User: What is the target?

Model: It is uL24, a protein of the large ribosomal subunit, from a Flavobacteriales bacterium.

User: The binder is a nanobody, and these are the sequences.

Target: MKSKIKKGDKIIVLSGNYKGVKGRVIAVFPQNKTAIVKGVNLIKQHIKPHDHNTKGEIIKRESPISLSKISVVDPDSGKPTRIGFHLKDGKKFRIAKRSGKIL

Starting nanobody: QVQLQESGGGLVQAGDSLRLSCAASGRIFSDTIMGWFRQAPGKEREFVAGINLEEGDTHYADFVKGRFTISRDNVKNTVYLQMNSLKPEDTAVYYCAALMFVRVGGDDIPITYWGQGTQVTVSS

Co-folded model of the target and the binder:
Amino acid sequence: MKSKIKKGDKIIVLSGNYKGVKGRVIAVFPQNKTAIVKGVNLIKQHIKPHDHNTKGEIIKRESPISLSKISVVDPDSGKPTRIGFHLKDGKKFRIAKRSGKIL
Amino acid sequence: QVQLQESGGGLVQAGDSLRLSCAASGRIFSDTIMGWFRQAPGKEREFVAGINLEEGDTHYADFVKGRFTISRDNVKNTVYLQMNSLKPEDTAVYYCAALMFVRVGGDDIPITYWGQGTQVTVSS
């Protein structure tokens, strides 16, 4: 099943610790039904020491979030919207169902 | 099948108000977007105002500038366009439209239904 959410989409988090946070989609993993969203679902990752670096590092990285926990943002209202499709010249164009605007 | 019937058009003087109505009959989905377009002679049809029947969100063309207000009565499946401070350039045939998303092959595909239009004429 192909995801309606694409890289670059503006989304809002619907549930969990990041509820209400908006962000841009960095990557989508359709088989896992997850996405990476900039600034969302941050975790600490420990970087192991190397031969010339005896201390590790801690970095923050976005971890995958379920597609069921996010929604595309309607361009007019800034609120969550479902996605419809307009077919023109053999190409699909995504439409925000809330406003009828092209995404 | 959905049918749209406009009413409330007419001849008025500049500065007057009119209220257009659009009654929808047939099966209307709760998340339908209804609205108004207009077409003056020799011009393309242009968007005026729209309302999402489920969420209540409203949308207006820039030329409206707060003069028009769209509203709804979901019990009657009717939308209204209150037009205030009318100008001669508002003279046009006003069309009601309904945008419905129908499921086809797993996709939600937009279908637009149109009314037959109502004439609004604003004299100076």

Where is the site?

Model: It covers target strands carrying Gly84, Phe85, His86, Leu87, Lys92 and Ile95, and loops carrying Lys4, Asp76, Arg82, Lys97, Arg98 and Ser99. Numbering is sequential along each chain, not by an antibody scheme. All structures and binding effects here are computed, not measured.

User: Each round alters the parent sequence, the best nanobody so far. Is proline 110 to glutamate harmful or helpful?

Model: Very harmful, the prediction says. Pro110, in CDR3, rests against target Phe85 and His86, while the variant has no reliable pose. A negative charge may sit poorly against that largely nonpolar surface.

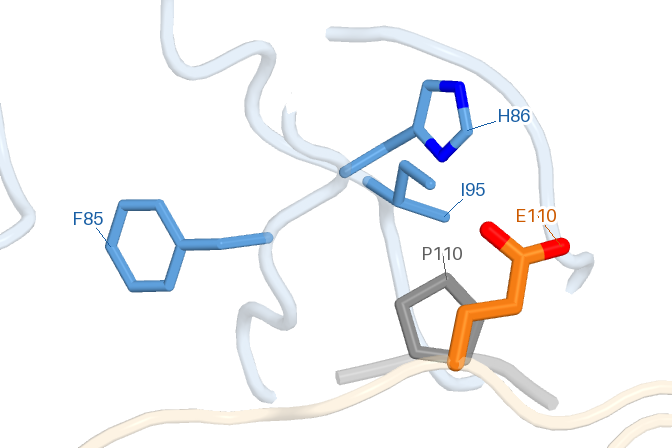
Proline 110 to glutamate on the parent's pose near target Phe85, His86 and Ile95, with the old side chain gray, the new orange and the target's residues blue. These views use one predicted model apiece and draw its polar contacts as dashes; a bond that most other predictions lack is treated as absent in the text.

User: What happens to binding with aspartate 31 to serine and phenylalanine 101 to leucine?

Model: Predicted binding gets much weaker. In the parent, CDR1's Asp31 forms salt bridges with target Arg82 and Lys97, and CDR3's Phe101 lies against target Gly84, Ile95 and Lys97. The variant finds no convincing placement, and losing either the charge or the ring could be responsible.

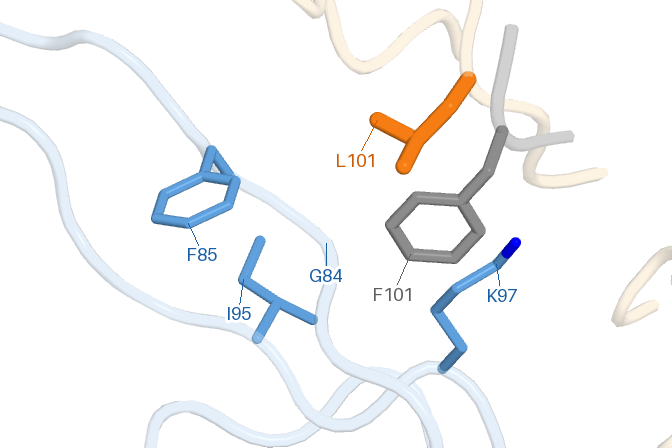
Phenylalanine 101 to leucine on the parent's pose, near target Gly84, Ile95 and Lys97.

User: Say whether proline 110 to aspartate hurts or helps.

Model: It hurts predicted binding badly. As with glutamate, no dependable pose remains, which suggests that acids are unwelcome beside target Phe85 and His86.

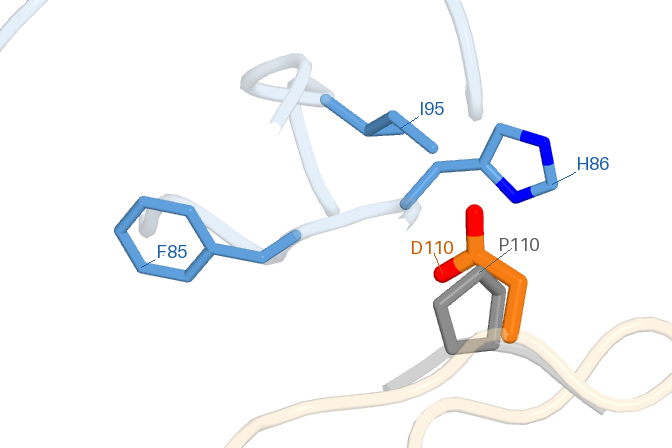
Proline 110 to aspartate on the parent's pose, near target Phe85 and His86.

User: Do aspartate 31 to lysine, isoleucine 33 to leucine, leucine 99 to proline and aspartate 108 to leucine together gain affinity?

Model: No, predicted affinity falls sharply and the pose becomes uncertain. The parent's Ile33 touches target Ser99, and its Leu99 grazes target Gly100. Its Asp108, in CDR3, pairs with target Lys97 and bonds backbone to backbone with target Phe85. Removing both acidic partners of that lysine is a plausible cause.

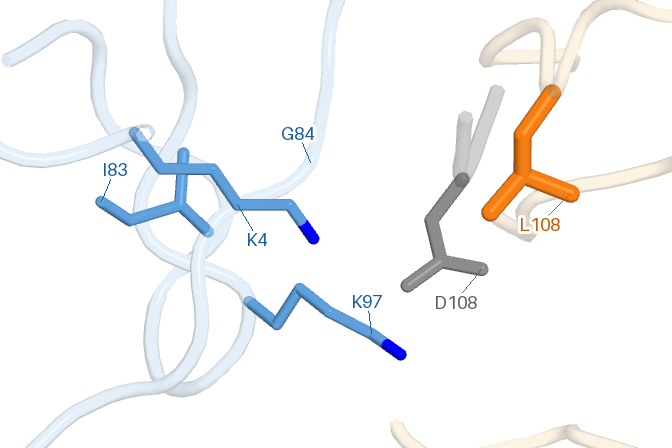
Aspartate 108 to leucine on the parent's pose, near target Lys4, Gly84 and Lys97.

User: Are aspartate 31 to asparagine, glutamate 55 to arginine, aspartate 57 to asparagine and aspartate 108 to tyrosine harmful or helpful?

Model: Severely harmful in the model, with no trustworthy pose. The parent's Glu55 and Asp57, in CDR2, form salt bridges with target Arg98, and Asp57 also reaches target Lys79. Stripping these acids along with Asp31 and Asp108 probably spoils the match to a basic surface.

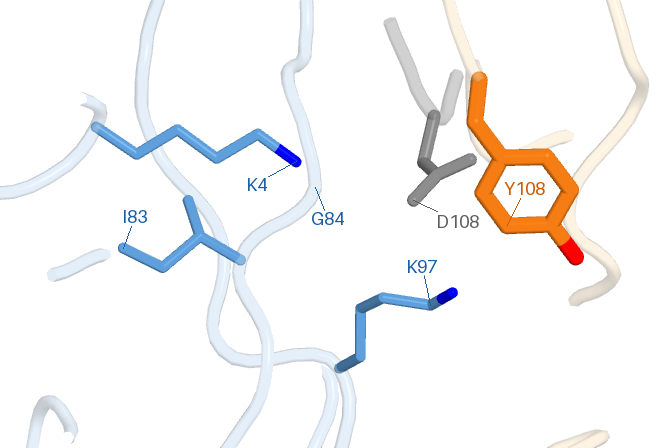
Aspartate 108 to tyrosine on the parent's pose, near target Lys4, Gly84 and Lys97.

User: What happens with isoleucine 33 to leucine, aspartate 108 to isoleucine, isoleucine 109 to methionine and proline 110 to glutamine?

Model: Modelled binding drops steeply, and the nanobody cannot be placed reliably. The parent's residues 108 to 110 all contact target Phe85, so this disturbs a whole segment and removes a salt bridge. No substitution can be blamed individually.

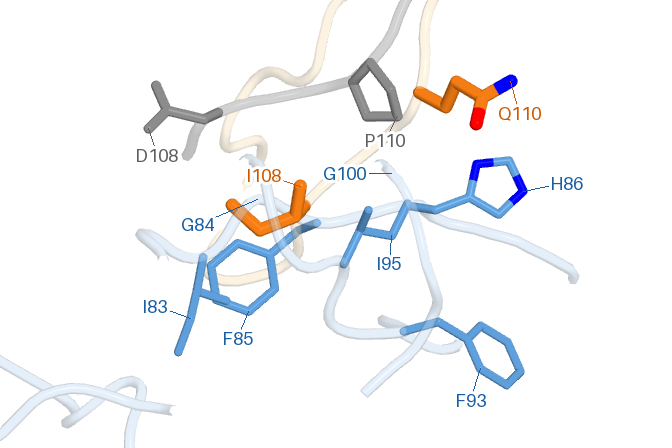
Aspartate 108 to isoleucine and proline 110 to glutamine on the parent's pose, near target Gly84, Phe85 and His86.

User: Say whether phenylalanine 101 to tryptophan with valine 102 to leucine hurts or helps.

Model: It helps predicted binding, and this becomes the parent sequence. Trp101 meets the same target residues, Gly84, Ile95 and Lys97, while position 102 makes no lasting contact either way. The larger ring may cover that patch better, glycine leaving it room, but the two substitutions are not separated.

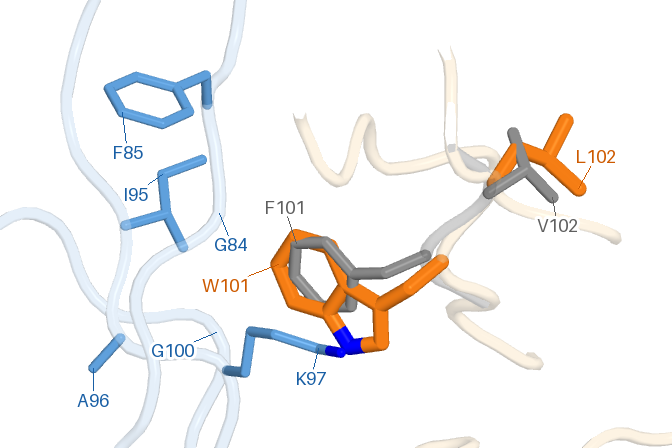
Phenylalanine 101 to tryptophan and valine 102 to leucine, with target Gly84, Ile95 and Lys97.

User: Is affinity gained with aspartate 31 to leucine, tryptophan 101 to isoleucine, aspartate 107 to isoleucine and proline 110 to glutamine?

Model: No, expected affinity is far lower, with no credible pose. The parent's Asp107, in CDR3, leans on target Phe85 and pairs with target Lys92. Its charge goes along with that of Asp31 and the ring of Trp101, so several losses may add up.

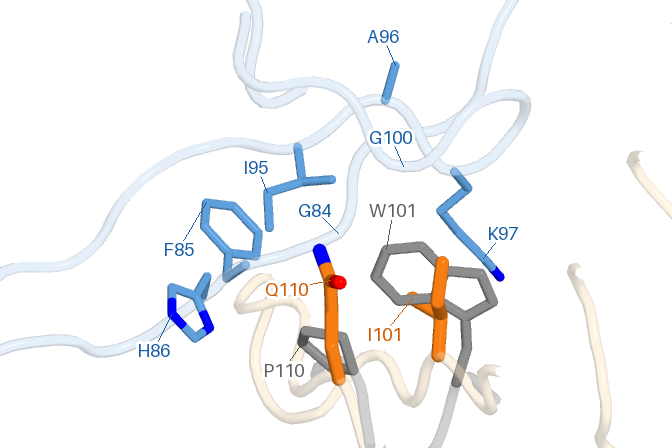
Tryptophan 101 to isoleucine and proline 110 to glutamine on the parent's pose, near target Gly84, His86 and Ile95.

User: Is methionine 34 to isoleucine harmful or helpful?

Model: Very harmful in this parent, by prediction. Met34, in CDR1, has no steady contact with the target, yet the variant lacks a reliable pose. The contacts do not explain it.

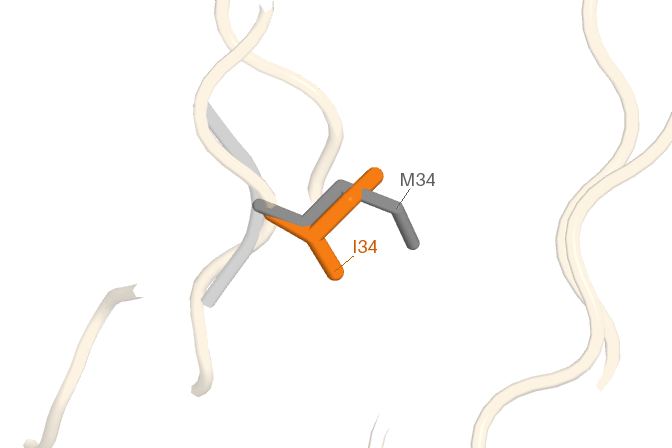
Methionine 34 to isoleucine on the parent's pose, with no target residue close enough to draw.

User: What happens if we go with asparagine 52 to tyrosine?

Model: Computed binding gets much weaker. Asn52, in CDR2, hydrogen-bonds to the backbone of target Arg98, whereas the variant has no settled placement. A bulky ring probably cannot fit where the small amide makes that bond.

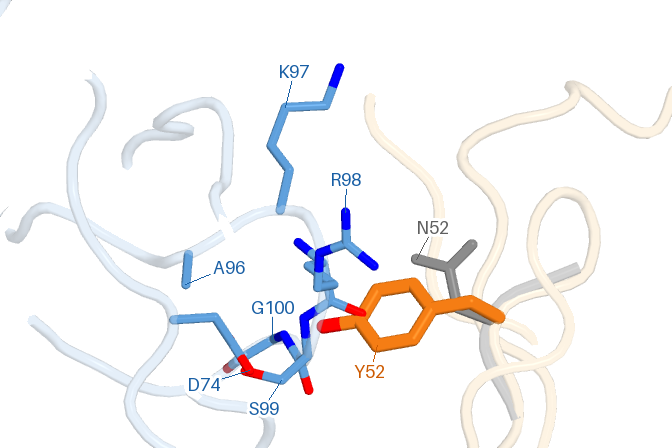
Asparagine 52 to tyrosine on the parent's pose, near target Lys97, Arg98 and Ser99.

User: Say whether proline 110 to glycine hurts or helps.

Model: It helps, in the model, and is carried forward. Position 110 gives up contact with target His86 but gains a backbone hydrogen bond with target Phe85, and the nanobody's Ile109 moves from Phe85 to target Leu87. Proline lacks a backbone NH, so replacing it may permit this pairing, provided the newcomer is not acidic.

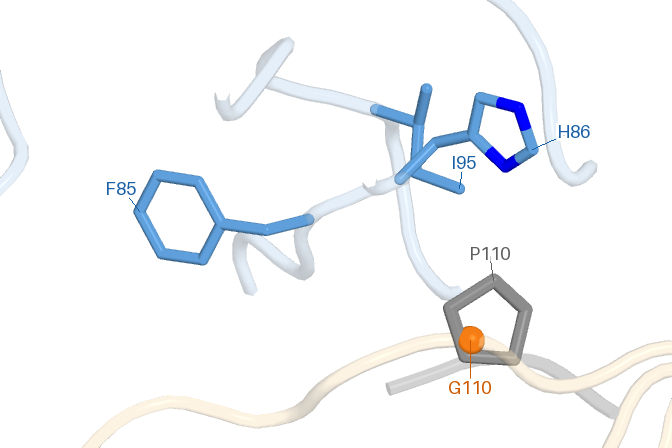
Proline 110 to glycine, with target Phe85, His86 and Ile95.

User: Do glutamate 55 to serine, aspartate 57 to glutamate, histidine 59 to tyrosine and leucine 99 to glutamine gain affinity?

Model: No, they greatly reduce predicted affinity, and the pose shifts. Ser55 only brushes target Arg98, losing the salt bridge, while Glu57 keeps its charge pairs. In CDR2, Tyr59 trades histidine's hydrogen bond to target Asp76 for one to the Arg98 backbone. Gln99 loses a faint contact with target Gly100. The lost polar links may be the cost.

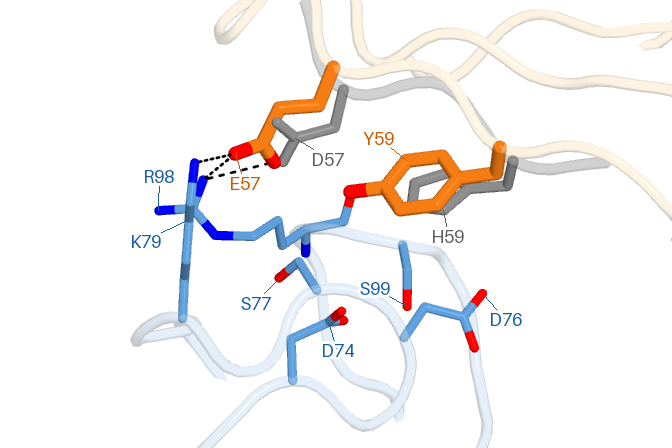
Histidine 59 to tyrosine and aspartate 57 to glutamate, with target Asp76, Lys79 and Arg98.

User: Are glycine 106 to threonine and glycine 110 to proline harmful or helpful?

Model: Harmful, the prediction says. Thr106 keeps glycine's backbone bond to target Lys4, but Pro110 swaps the bond with target Phe85 for contact with His86. The nanobody's Ile109 returns from target Leu87 to Phe85, and its Asp107 loses a salt bridge to Lys4. This largely reverses the earlier gain, pointing to proline.

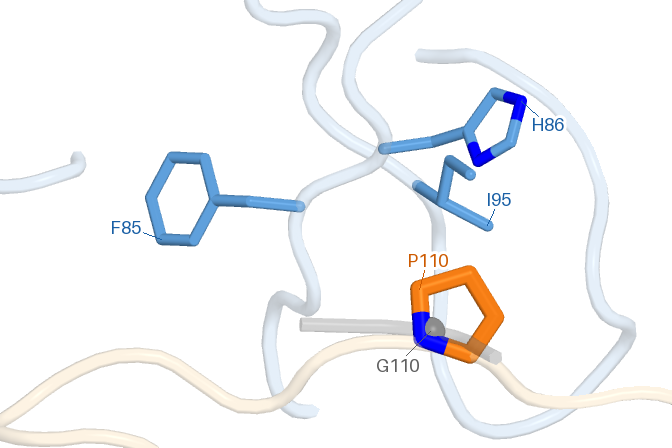
Glycine 110 to proline, with target Phe85, His86 and Ile95.

User: What happens with asparagine 52 to isoleucine, tryptophan 101 to arginine, glycine 106 to arginine and aspartate 108 to serine?

Model: Predicted binding weakens drastically, leaving no dependable pose. The amide that bonds to target Arg98 is gone, as are the ring and acid that meet target Lys97. The new arginines may also be repelled by target Lys4 and Lys97.

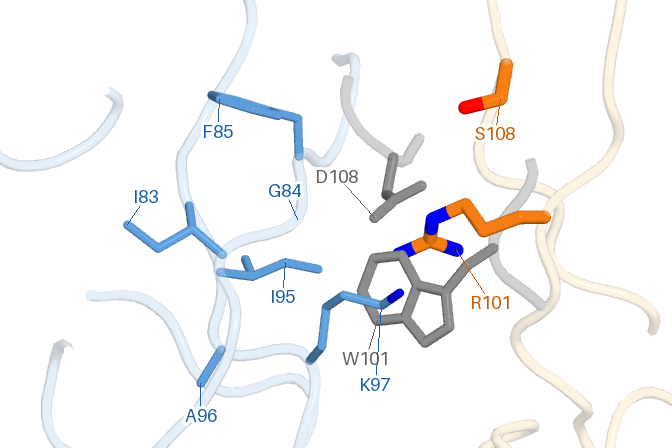
Tryptophan 101 to arginine and aspartate 108 to serine on the parent's pose, near target Gly84, Ile95 and Lys97.

User: Say whether isoleucine 111 to glutamate hurts or helps.

Model: Neither, by prediction, so the parent stays. This CDR3 position makes no steady target contact with either residue, which may be why it tolerates an acid when its neighbour does not.

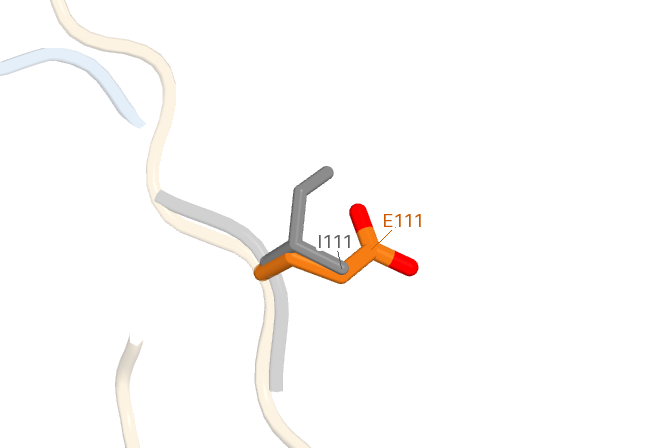
Isoleucine 111 to glutamate, with no target residue close enough to draw.

User: Do tryptophan 101 to phenylalanine and glycine 110 to leucine gain affinity?

Model: No, modelled affinity is about unchanged, and the parent stays. Phe101 covers the same target residues as tryptophan. Leu110 keeps the backbone bond with target Phe85 and adds contact with His86, so the bond does not require glycine. A loss and a gain may cancel, or both substitutions may be neutral.

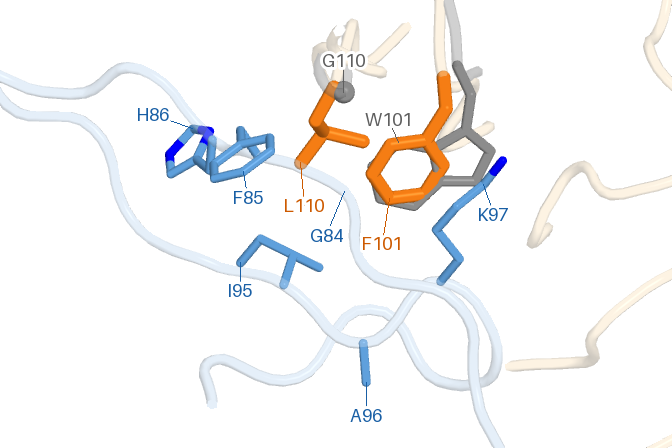
Tryptophan 101 to phenylalanine and glycine 110 to leucine, with target Phe85, His86, Ile95 and Lys97.

User: Are aspartate 31 to proline and leucine 99 to phenylalanine harmful or helpful?

Model: Very harmful, as computed, with no convincing pose. Proline cannot replace Asp31's salt bridge to target Lys97, and phenylalanine might crowd target Gly100, which leucine only grazes. Either could be responsible.

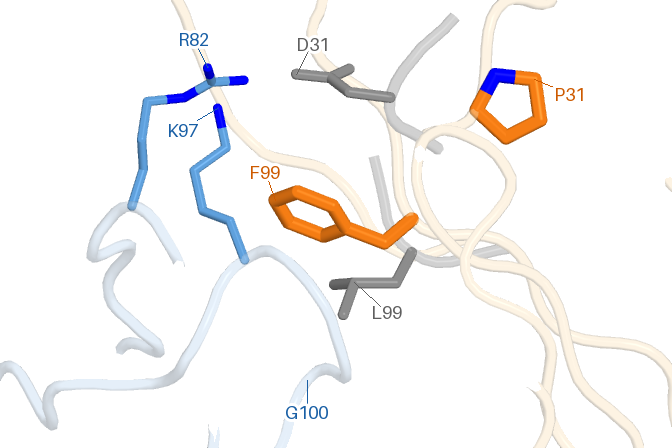
Leucine 99 to phenylalanine and aspartate 31 to proline on the parent's pose, near target Arg82, Lys97 and Gly100.

User: What happens with threonine 32 to serine, methionine 34 to isoleucine, methionine 100 to glutamine and glycine 110 to leucine?

Model: Predicted binding improves, giving a new parent sequence. Of these, only Leu110 steadily touches the target, keeping the Phe85 bond and adding His86. In CDR2, Asn52 and His59 gain bonds to the target backbone at Lys97 and Arg98 respectively, and Glu54 pairs with target Arg82, while Asp57 loses target Lys79. No single substitution earns the credit. Ile34, so damaging alone, is tolerated here, so its effect seems to depend on context.

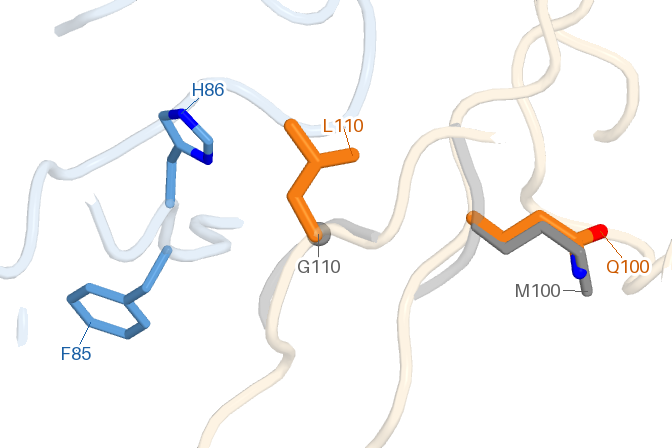
Glycine 110 to leucine and methionine 100 to glutamine, with target Phe85 and His86.

User: Say whether glutamate 54 to lysine hurts or helps.

Model: Neither, in the model, and it is not kept. The salt bridge with target Arg82 gives way to two positive charges close together, so that pairing apparently contributes little.

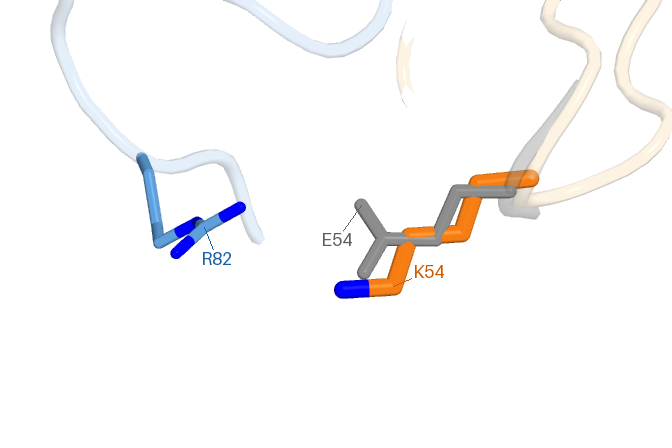
Glutamate 54 to lysine, with target Arg82.

User: Which design is best overall?

Model: The one carrying Ser32, Ile34, Gln100, Trp101, Leu102 and Leu110. It is predicted to bind far better than the start, with moderate confidence in its interface.

Final nanobody: QVQLQESGGGLVQAGDSLRLSCAASGRIFSDSIIGWFRQAPGKEREFVAGINLEEGDTHYADFVKGRFTISRDNVKNTVYLQMNSLKPEDTAVYYCAALQWLRVGGDDILITYWGQGTQVTVSS

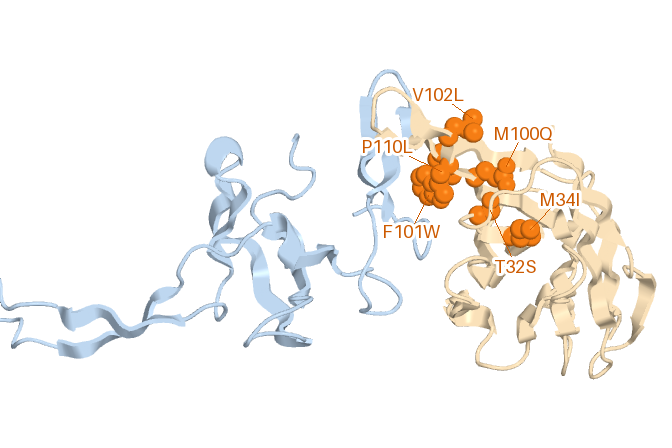
The whole final complex, with the target pale blue, the nanobody pale orange and side chains that differ from the start as orange spheres.

User: What does this target want from a binder?

Model: The predictions favor an aromatic ring at nanobody position 101, perhaps best tryptophan, over target Gly84, Ile95 and Lys97. They favor CDR3 backbone bonds to target Phe85 from positions 108 and 110, with leucine or glycine at 110 and Ile109 against target Leu87. The nanobody's small Asn52 and its His59 supply hydrogen bonds around target Arg98 and Asp76.

They also favor acids facing the target's basic residues: Asp31 and Asp108 for Lys97, Glu55 and Asp57 for Arg98, and Asp107 for Lys4 and Lys92. That evidence comes from combined substitutions, so their individual worth is uncertain, and the acid at 54 appears dispensable. They argue against acids or proline at 110, a bulky ring at 52, and removing several of those salt bridges at once.